Researcher: The target is an FPG-type domain-containing protein from Methanomassiliicoccales, possibly just one domain of it: MPYRIPPAKILSQSISEVIRSKGTVISQRKFSELVNANLRKKDPEYVASEERIRRMAIFKNLAKLHIHYRETKEPSDHGECPVCRSETKEIRNQTLSGENVRLGYRCTRCPYWTGPNKRIPVRYTFIALQQGVIEPAPKKRRKGDERYAQWKFA

The starting design is a 70-residue minibinder: NPEIKKEIKYLESEVKKAKKKVKPGSKLEAILKFAKYLIYYAKKSEALSPKDKKKYLRVARKNLEFILSQ

Folding the sequences together gives this model.
């Protein structure tokens, strides 16, 4: 079957339209079906892959992503993010005595992280970003966030 | 390893005590969250060696002792 690759702008629009309409989509397969159905309204030959849809949603911040994991018995290692193929970084935290402890790995672009065990993403939930937070109440509590950067991981 | 299991049970009890001393958003909350992370993986991880589990538990114990001394 012939099909065409949608331009990034059109794909982004279709993703945004779907997530705004649905609010929450609990699987990649369903999200991709909805996005491709929306794309076909614009051009009946448009098709986008699941990976491209997921990566676009992440990189353009079009939806909040919740990742469901299966934890394996294998050690985690430094590699590409299994969700979006971006670079990962070590997660380290400092003890009260100043020693550094390696805790796992996190993606630099998406919410993927793992501890000492390798984790496999098994399902994705896509959630609409809250657009009603245009003028939040004045921020009364803040400060010291940078002091806790090493401890925020938990 | 019965030594590790005994330490985990002890520290889980200490977590409950420490939670009473911790305010949301505080440095103590961060110290507690770190201890809980270490205990969780010492308990659940099959990828960590017994030596690494003991290290995790030593760090967790020191964090909990610090909180409880406040």
């Amino acid at each position: 079957m012939p099909y065409r690759i949608p331009p990034a702008k059109i794909l982004s629009q279709s993703i945004s339209e779907v997530i705004r309409s649905k609010g929450t989509v609990i699987s990649q397969r369903k999200f991709s079906e909805l996005v491709n159905a929306n794309l076909r309204k614009k051009d009946p030959e448009y098709v986008a892959s699941e990976e491209r849809i997921r990566r676009m949603a992440i990189f353009k911040n079009l939806a909040k992503l919740h990742i469901h994991y299966r934890e394996t018995k294998e050690p985690s290692d430094h590699g590409e993010c299994p969700v979006c193929r971006s670079e990962t970084k070590e997660i380290r935290n400092q003890t009260l005595s100043g020693e550094n402890v390696r805790l796992g790995y996190r993606c630099t672009r998406c919410p993927y992280w793992t501890g000492p065990n390798k984790r496999i993403p098994v399902r994705y939930t896509f959630i609409a970003l809250q657009q009603g937070v245009i003028e939040p109440a004045p921020k009364k509590r803040r400060k010291g966030d940078e002091r806790y950067a090493q401890w925020k991981f938990a | 390893n019965p030594e590790i299991k005994k330490e985990i049970k002890y520290l889980e009890s200490e977590v409950k005590k420490a939670k009473k001393k911790v305010k949301p958003g505080s440095k103590l909350e961060a110290i507690l969250k770190f201890a809980k992370y270490l205990i969780y993986y010492a308990k659940k991880s099959e990828a960590l060696s017994p030596k690494d589990k003991k290290k995790y538990l030593r760090v967790a114990r020191k964090n909990l002792e610090f909180i409880l001394s406040q």

How does it sit?

Modeller: All structures and binding changes here are computed predictions, not laboratory measurements. On the binder's second helix, F34 and Y37 meet target L103, and Y41 meets target P116. The following loop reaches target K73, P75 and N117, while the third helix lies along the target stretch from T95 to R102.

Researcher: Binder A47, in the loop, touches target P75 and N117. What does A to V at position 47 do?

Modeller: Predicted affinity is about the same, so the start remains the current lead. Valine touches target E74 and P75, apparently trading one contact for another.

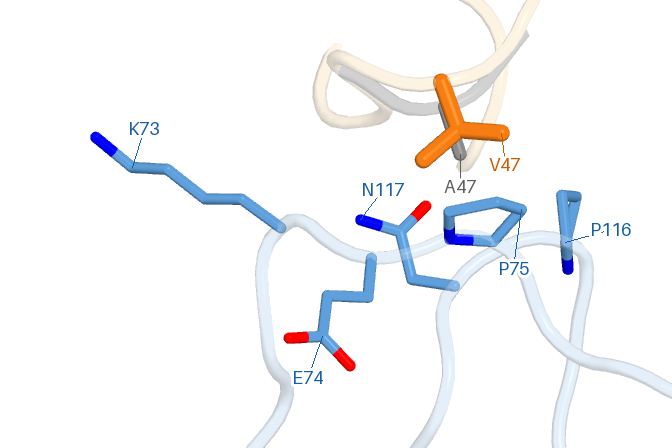
A to V at position 47 near target E74, P75 and N117, with the old side chain gray, the new one orange and target residues blue. Each close-up shows one of several predicted models, with close polar atoms joined by dashes; only those that persist from model to model count as bonds in the text.

Researcher: And A to M at position 47, replacing that same alanine?

Modeller: Predicted affinity decreases sharply, and the candidate has no reliable placement. Methionine may be too long for a space that accommodates valine.

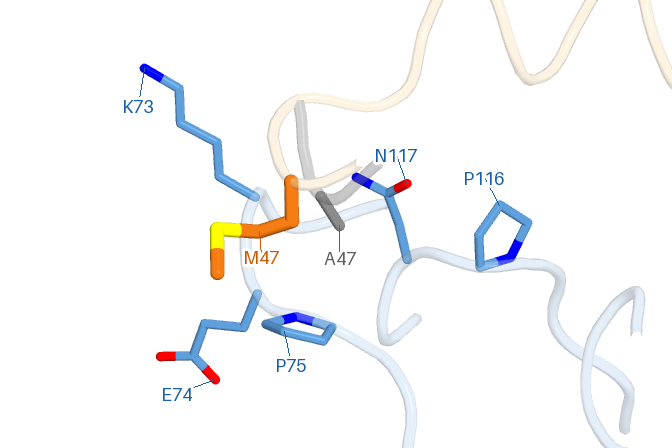
A to M at position 47, overlaid on the earlier pose near target P75 and N117.

Researcher: Binder F34 rests against target N93, L103 and W151. What about F to M at position 34?

Modeller: Predicted affinity increases, making this the current lead. Methionine keeps target N93 and L103 and meets F153 instead of W151, while binder K55 gains a hydrogen bond to the backbone of target N100. A flexible side chain may settle more easily against these strands.

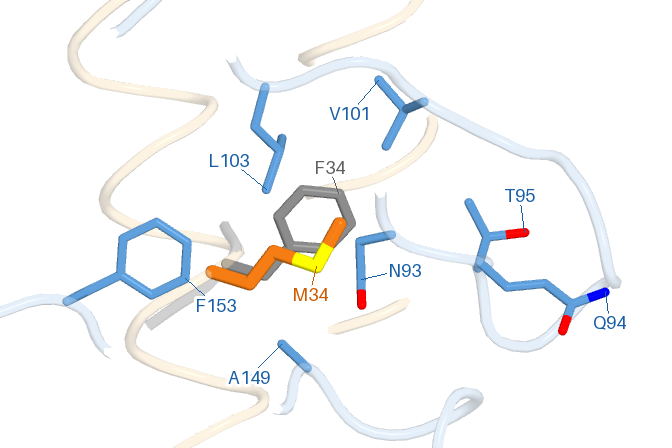
F to M at position 34, beside target N93, L103 and F153.

Researcher: Take K to R at position 33, S to D at 45, E to N at 46 and K to H at 62. The lysines touch target F153 and S97 respectively, the serine hydrogen-bonds to target N117, and the glutamate forms a salt bridge with target K73.

Modeller: There is a large decrease in predicted affinity, with no dependable pose. Disrupting the loop's polar contacts could be responsible, but no edit is isolated.

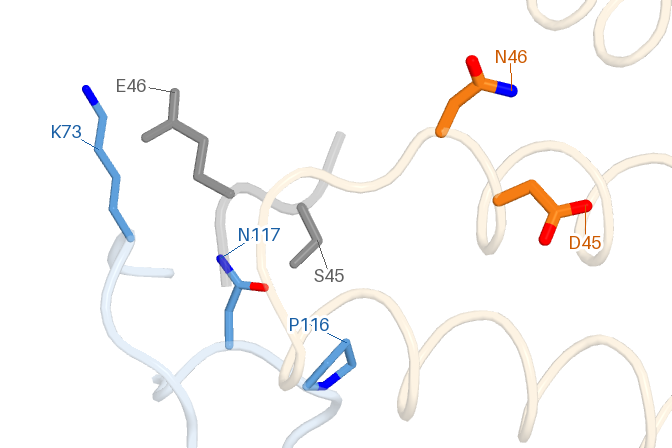
S to D at position 45 and E to N at 46, overlaid on the earlier pose near target K73 and N117.

Researcher: Binder Y40 only grazes target E71. How does Y to E at position 40 fare?

Modeller: Predicted affinity decreases steeply, and the binder's placement becomes uncertain. So faint a contact hardly explains that, though the new negative charge might repel target E71.

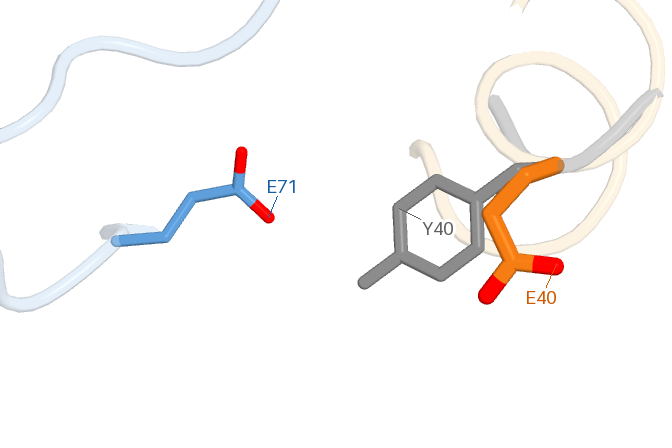
Y to E at position 40, overlaid on the earlier pose beside target E71.

Researcher: What about K to F at position 62, where the lysine touches target S97?

Modeller: Predicted affinity decreases, although phenylalanine reaches both target L96 and S97. The contacts don't explain the loss; perhaps this site suits a flexible, charged side chain.

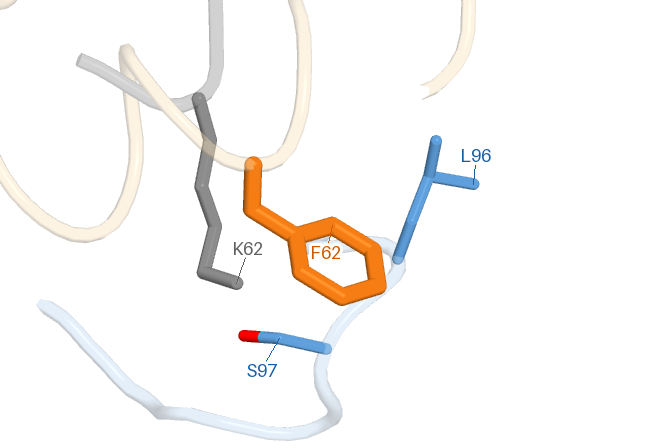
K to F at position 62, beside target L96 and S97.

Researcher: Consider A to N at position 30, S to E at 45, E to A at 46 and K to F at 55. The alanine has no steady partner, the loop pair holds target N117 and K73, and the lysine contacts target E99, N100 and V101.

Modeller: This candidate's predicted affinity decreases greatly, and no clear pose emerges. Removing polar contacts from both the loop and the third helix is a plausible cause.

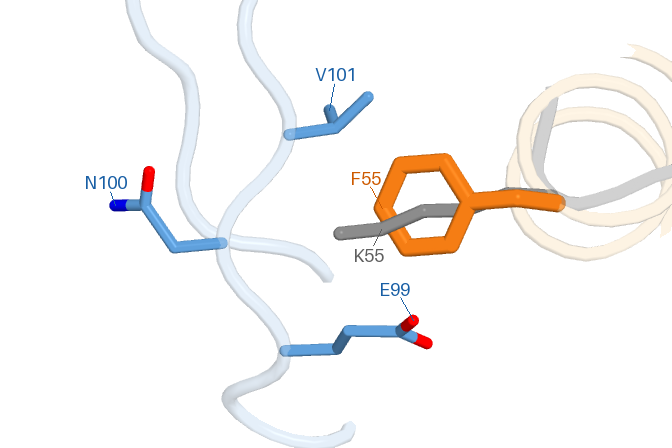
K to F at position 55, overlaid on the earlier pose near target E99, N100 and V101.

Researcher: What of M to N at position 34 with Y to T at 37? The methionine touches target N93, L103 and F153. The tyrosine lies against target L103, W113, W151 and F153, and hydrogen-bonds to that leucine's backbone.

Modeller: Predicted affinity holds roughly level, and the current lead stays. The binder shifts, its N34 meeting target N93, W151 and F153, and its T37 meeting target R147 and W151. New third-helix contacts may offset what is lost.

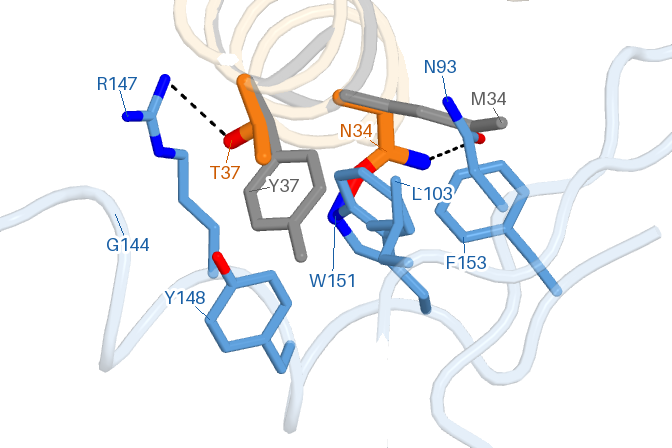
M to N at position 34 and Y to T at 37 near target N93, R147 and W151, with the old binder overlaid on the new pose.

Researcher: Suppose M to N at position 34 comes with Y to G at 37, V to K at 59 and N to E at 63. Binder V59 touches target T95, and binder N63 brushes target L96.

Modeller: Predicted affinity decreases markedly. In a shifted pose, binder N34 and E63 gain hydrogen bonds and binder K59 pairs with target E99, but glycine scarcely reaches target L103. The new polar contacts probably cannot repay the lost packing, and glycine may also loosen the helix.

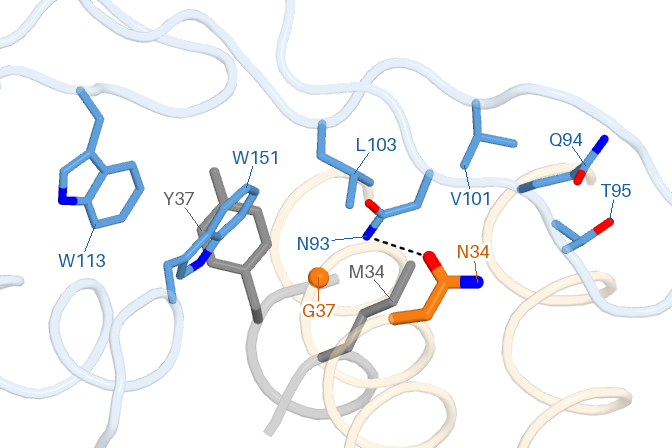
M to N at position 34 and Y to G at 37, near target N93, L103 and W151.

Researcher: How about Y to R at position 40 with K to V at 55? The tyrosine skims target E71; the lysine touches target E99 and V101 and bonds to the backbone of target N100.

Modeller: The pair decreases predicted affinity. Arginine finds no lasting partner and valine only just reaches target V101, so losing the lysine's reach may contribute.

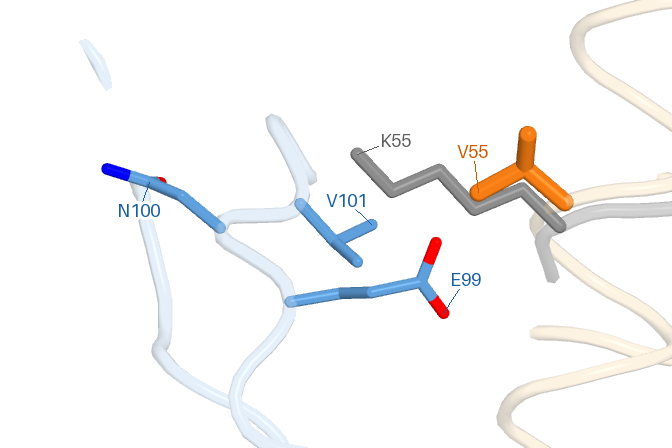
K to V at position 55, beside target E99, N100 and V101.

Researcher: Binder K33 touches target F153, while binder Y41 touches target P116 and hydrogen-bonds to target E71. What follows from K to N at position 33 with Y to H at 41?

Modeller: Predicted affinity increases, and both edits join M34 in the current lead. Asparagine meets target Y148, histidine keeps target P116, and binder V59 gains target E99. The shorter side chains may seat the helix better, though neither can take the credit alone.

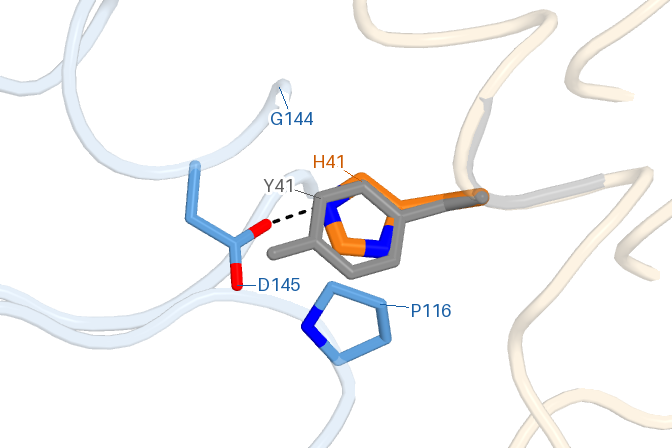
Y to H at position 41 near target P116, G144 and D145, with the old binder overlaid on the new pose.

Researcher: Binder Y37 now touches target L103, W113 and Y148, keeping its backbone hydrogen bond. What does Y to L at position 37 do?

Modeller: It brings a large decrease in predicted affinity. Leucine contacts target R147, Y148 and W151 instead. In this setting, the tyrosine seems to hold the helix against target L103.

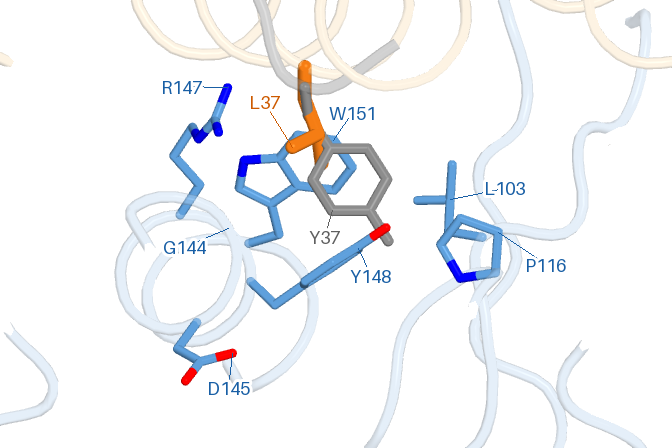
Y to L at position 37, near target L103, R147, Y148 and W151.

Researcher: And K to I at position 36 with H to Y at 41? The lysine sits near the like-charged target R147, and the histidine touches target P116.

Modeller: Predicted affinity decreases heavily, leaving no trustworthy pose. The contacts offer no explanation, since removing a repulsion should help and earlier leads accommodate tyrosine here.

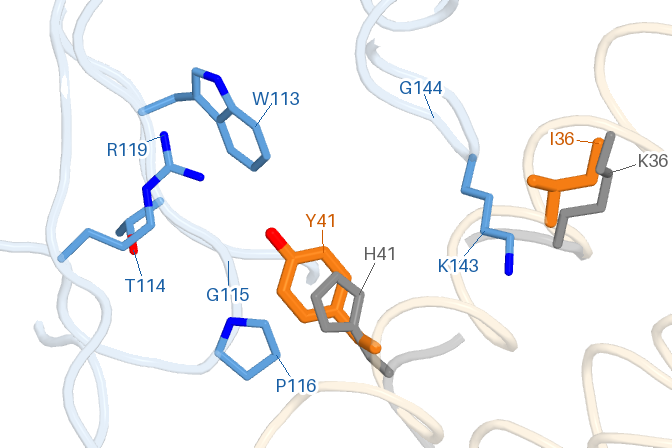
K to I at position 36 and H to Y at 41, with target W113, P116 and G144.

Researcher: Another candidate has I to D at position 31, Y to F at 37, E to K at 46 and A to G at 47. In order, the old residues contact target L96, the L103 patch, K73, and P75 with N117.

Modeller: Predicted affinity decreases sharply, without a settled placement. Several causes are possible: aspartate puts charge beside a target leucine, phenylalanine lacks the hydrogen-bonding hydroxyl, and lysine would face the positive target K73.

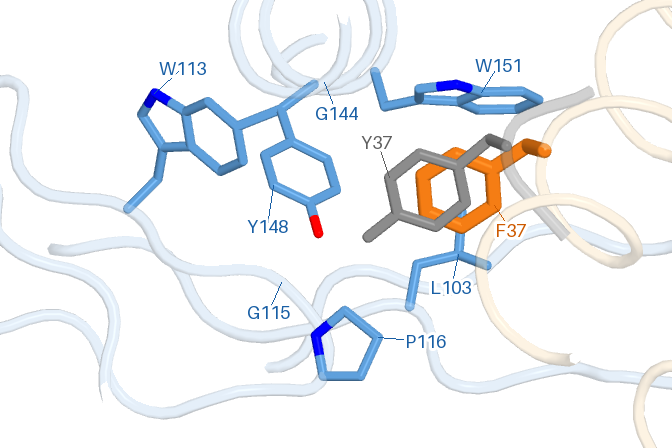
Y to F at position 37, near target L103, W113 and Y148.

Researcher: What does A to V at position 47 do in the current lead, where alanine still touches target P75 and N117?

Modeller: Here predicted affinity decreases. Valine adds target E74 and P116, but binder E46 loses its salt bridge to target K73, which may outweigh the extra packing.

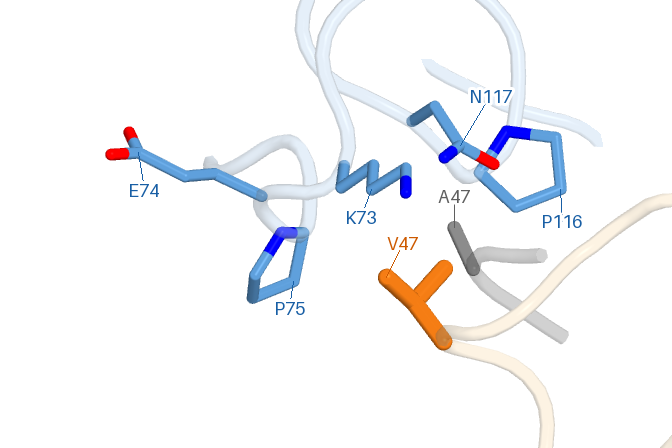
A to V at position 47, near target K73, E74, P75 and P116.

Researcher: Take Y to L at position 37, L to T at 38, H to Y at 41 and A to V at 47. Binder L38 lightly brushes target V101 and L103; the others contact the target's L103 patch, P116, and P75 with N117, respectively.

Modeller: Predicted affinity increases, and all four enter the current lead. Binder L37 touches target L103, D145 and Y148. Binder T38 hydrogen-bonds to target N93 and binder Y41 to target D145, both also touching target L103. Binder V47 meets target E74, P75, P116 and N117. Three of these edits appear in losing candidates, so they probably depend on their neighbours: the new hydrogen bonds may replace the anchoring by binder Y37. Threonine's own share is not isolated.

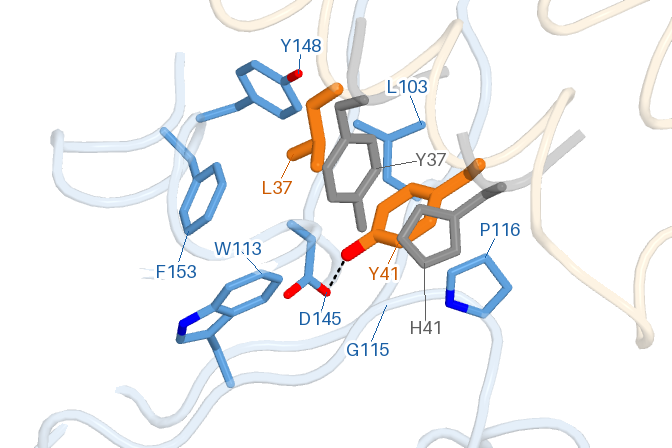
Y to L at position 37 and H to Y at 41, near target L103, P116, D145 and Y148.

Researcher: With that leucine against target L103, D145 and Y148, what about L to F at position 37?

Modeller: Predicted affinity decreases. The ring reaches target I91, L103, W113, G115, W151 and F153, but the pose moves: binder K36 loses target Y148, and binder Y40 loses target G144 and D145. Fitting the ring apparently costs its neighbours their contacts.

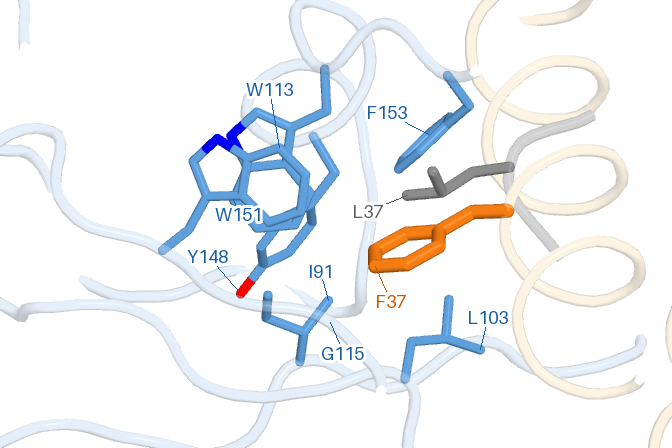
L to F at position 37, among target I91, L103, W113 and W151.

Researcher: Which design is best overall?

Modeller: The one carrying N33, M34, L37, T38 and V47, with Y41 restored. Its predicted affinity is far above the start's, and its modelled interface is confident: NPEIKKEIKYLESEVKKAKKKVKPGSKLEAILNMAKLTIYYAKKSEVLSPKDKKKYLRVARKNLEFILSQ

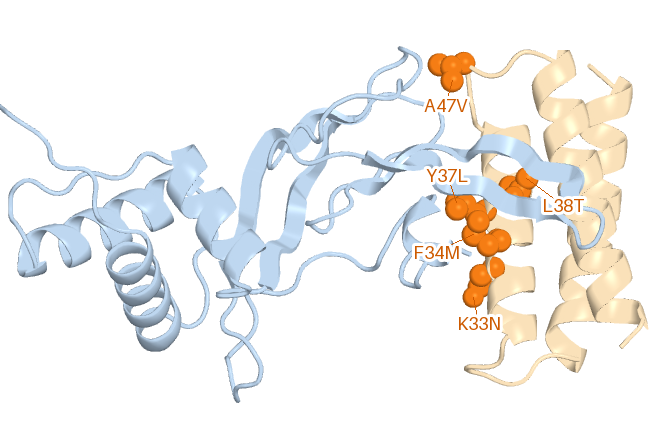
The final complex, with the target pale blue, the binder pale orange and side chains that differ from the start as orange spheres.

Researcher: So what does this target want from a binder?

Modeller: The predictions favor a second helix that covers target L103, with hydrogen bonds alongside. That means flexible methionine at 34, and leucine at 37 together with threonine at 38 and tyrosine at 41, which bond to target N93 and D145. Without that combination, tyrosine is favored over leucine at 37. Binder K36 and Y40 rest against target Y148.

In the loop, they favor glutamate at 46 facing target K73 and a small residue at 47. On the third helix, binder Y56 and V59 cover target V101, positive R58 and K62 pair with target E99, N63 hydrogen-bonds to target N93 and Q94, and F66 covers target L96.

They disfavor methionine at 47, glutamate at 40, phenylalanine at 37 or 62, and combinations that strip the polar contacts at 45, 46 or 55. Extra contacts at one position do not ensure higher predicted affinity, so weigh each edit by what its neighbours gain or lose.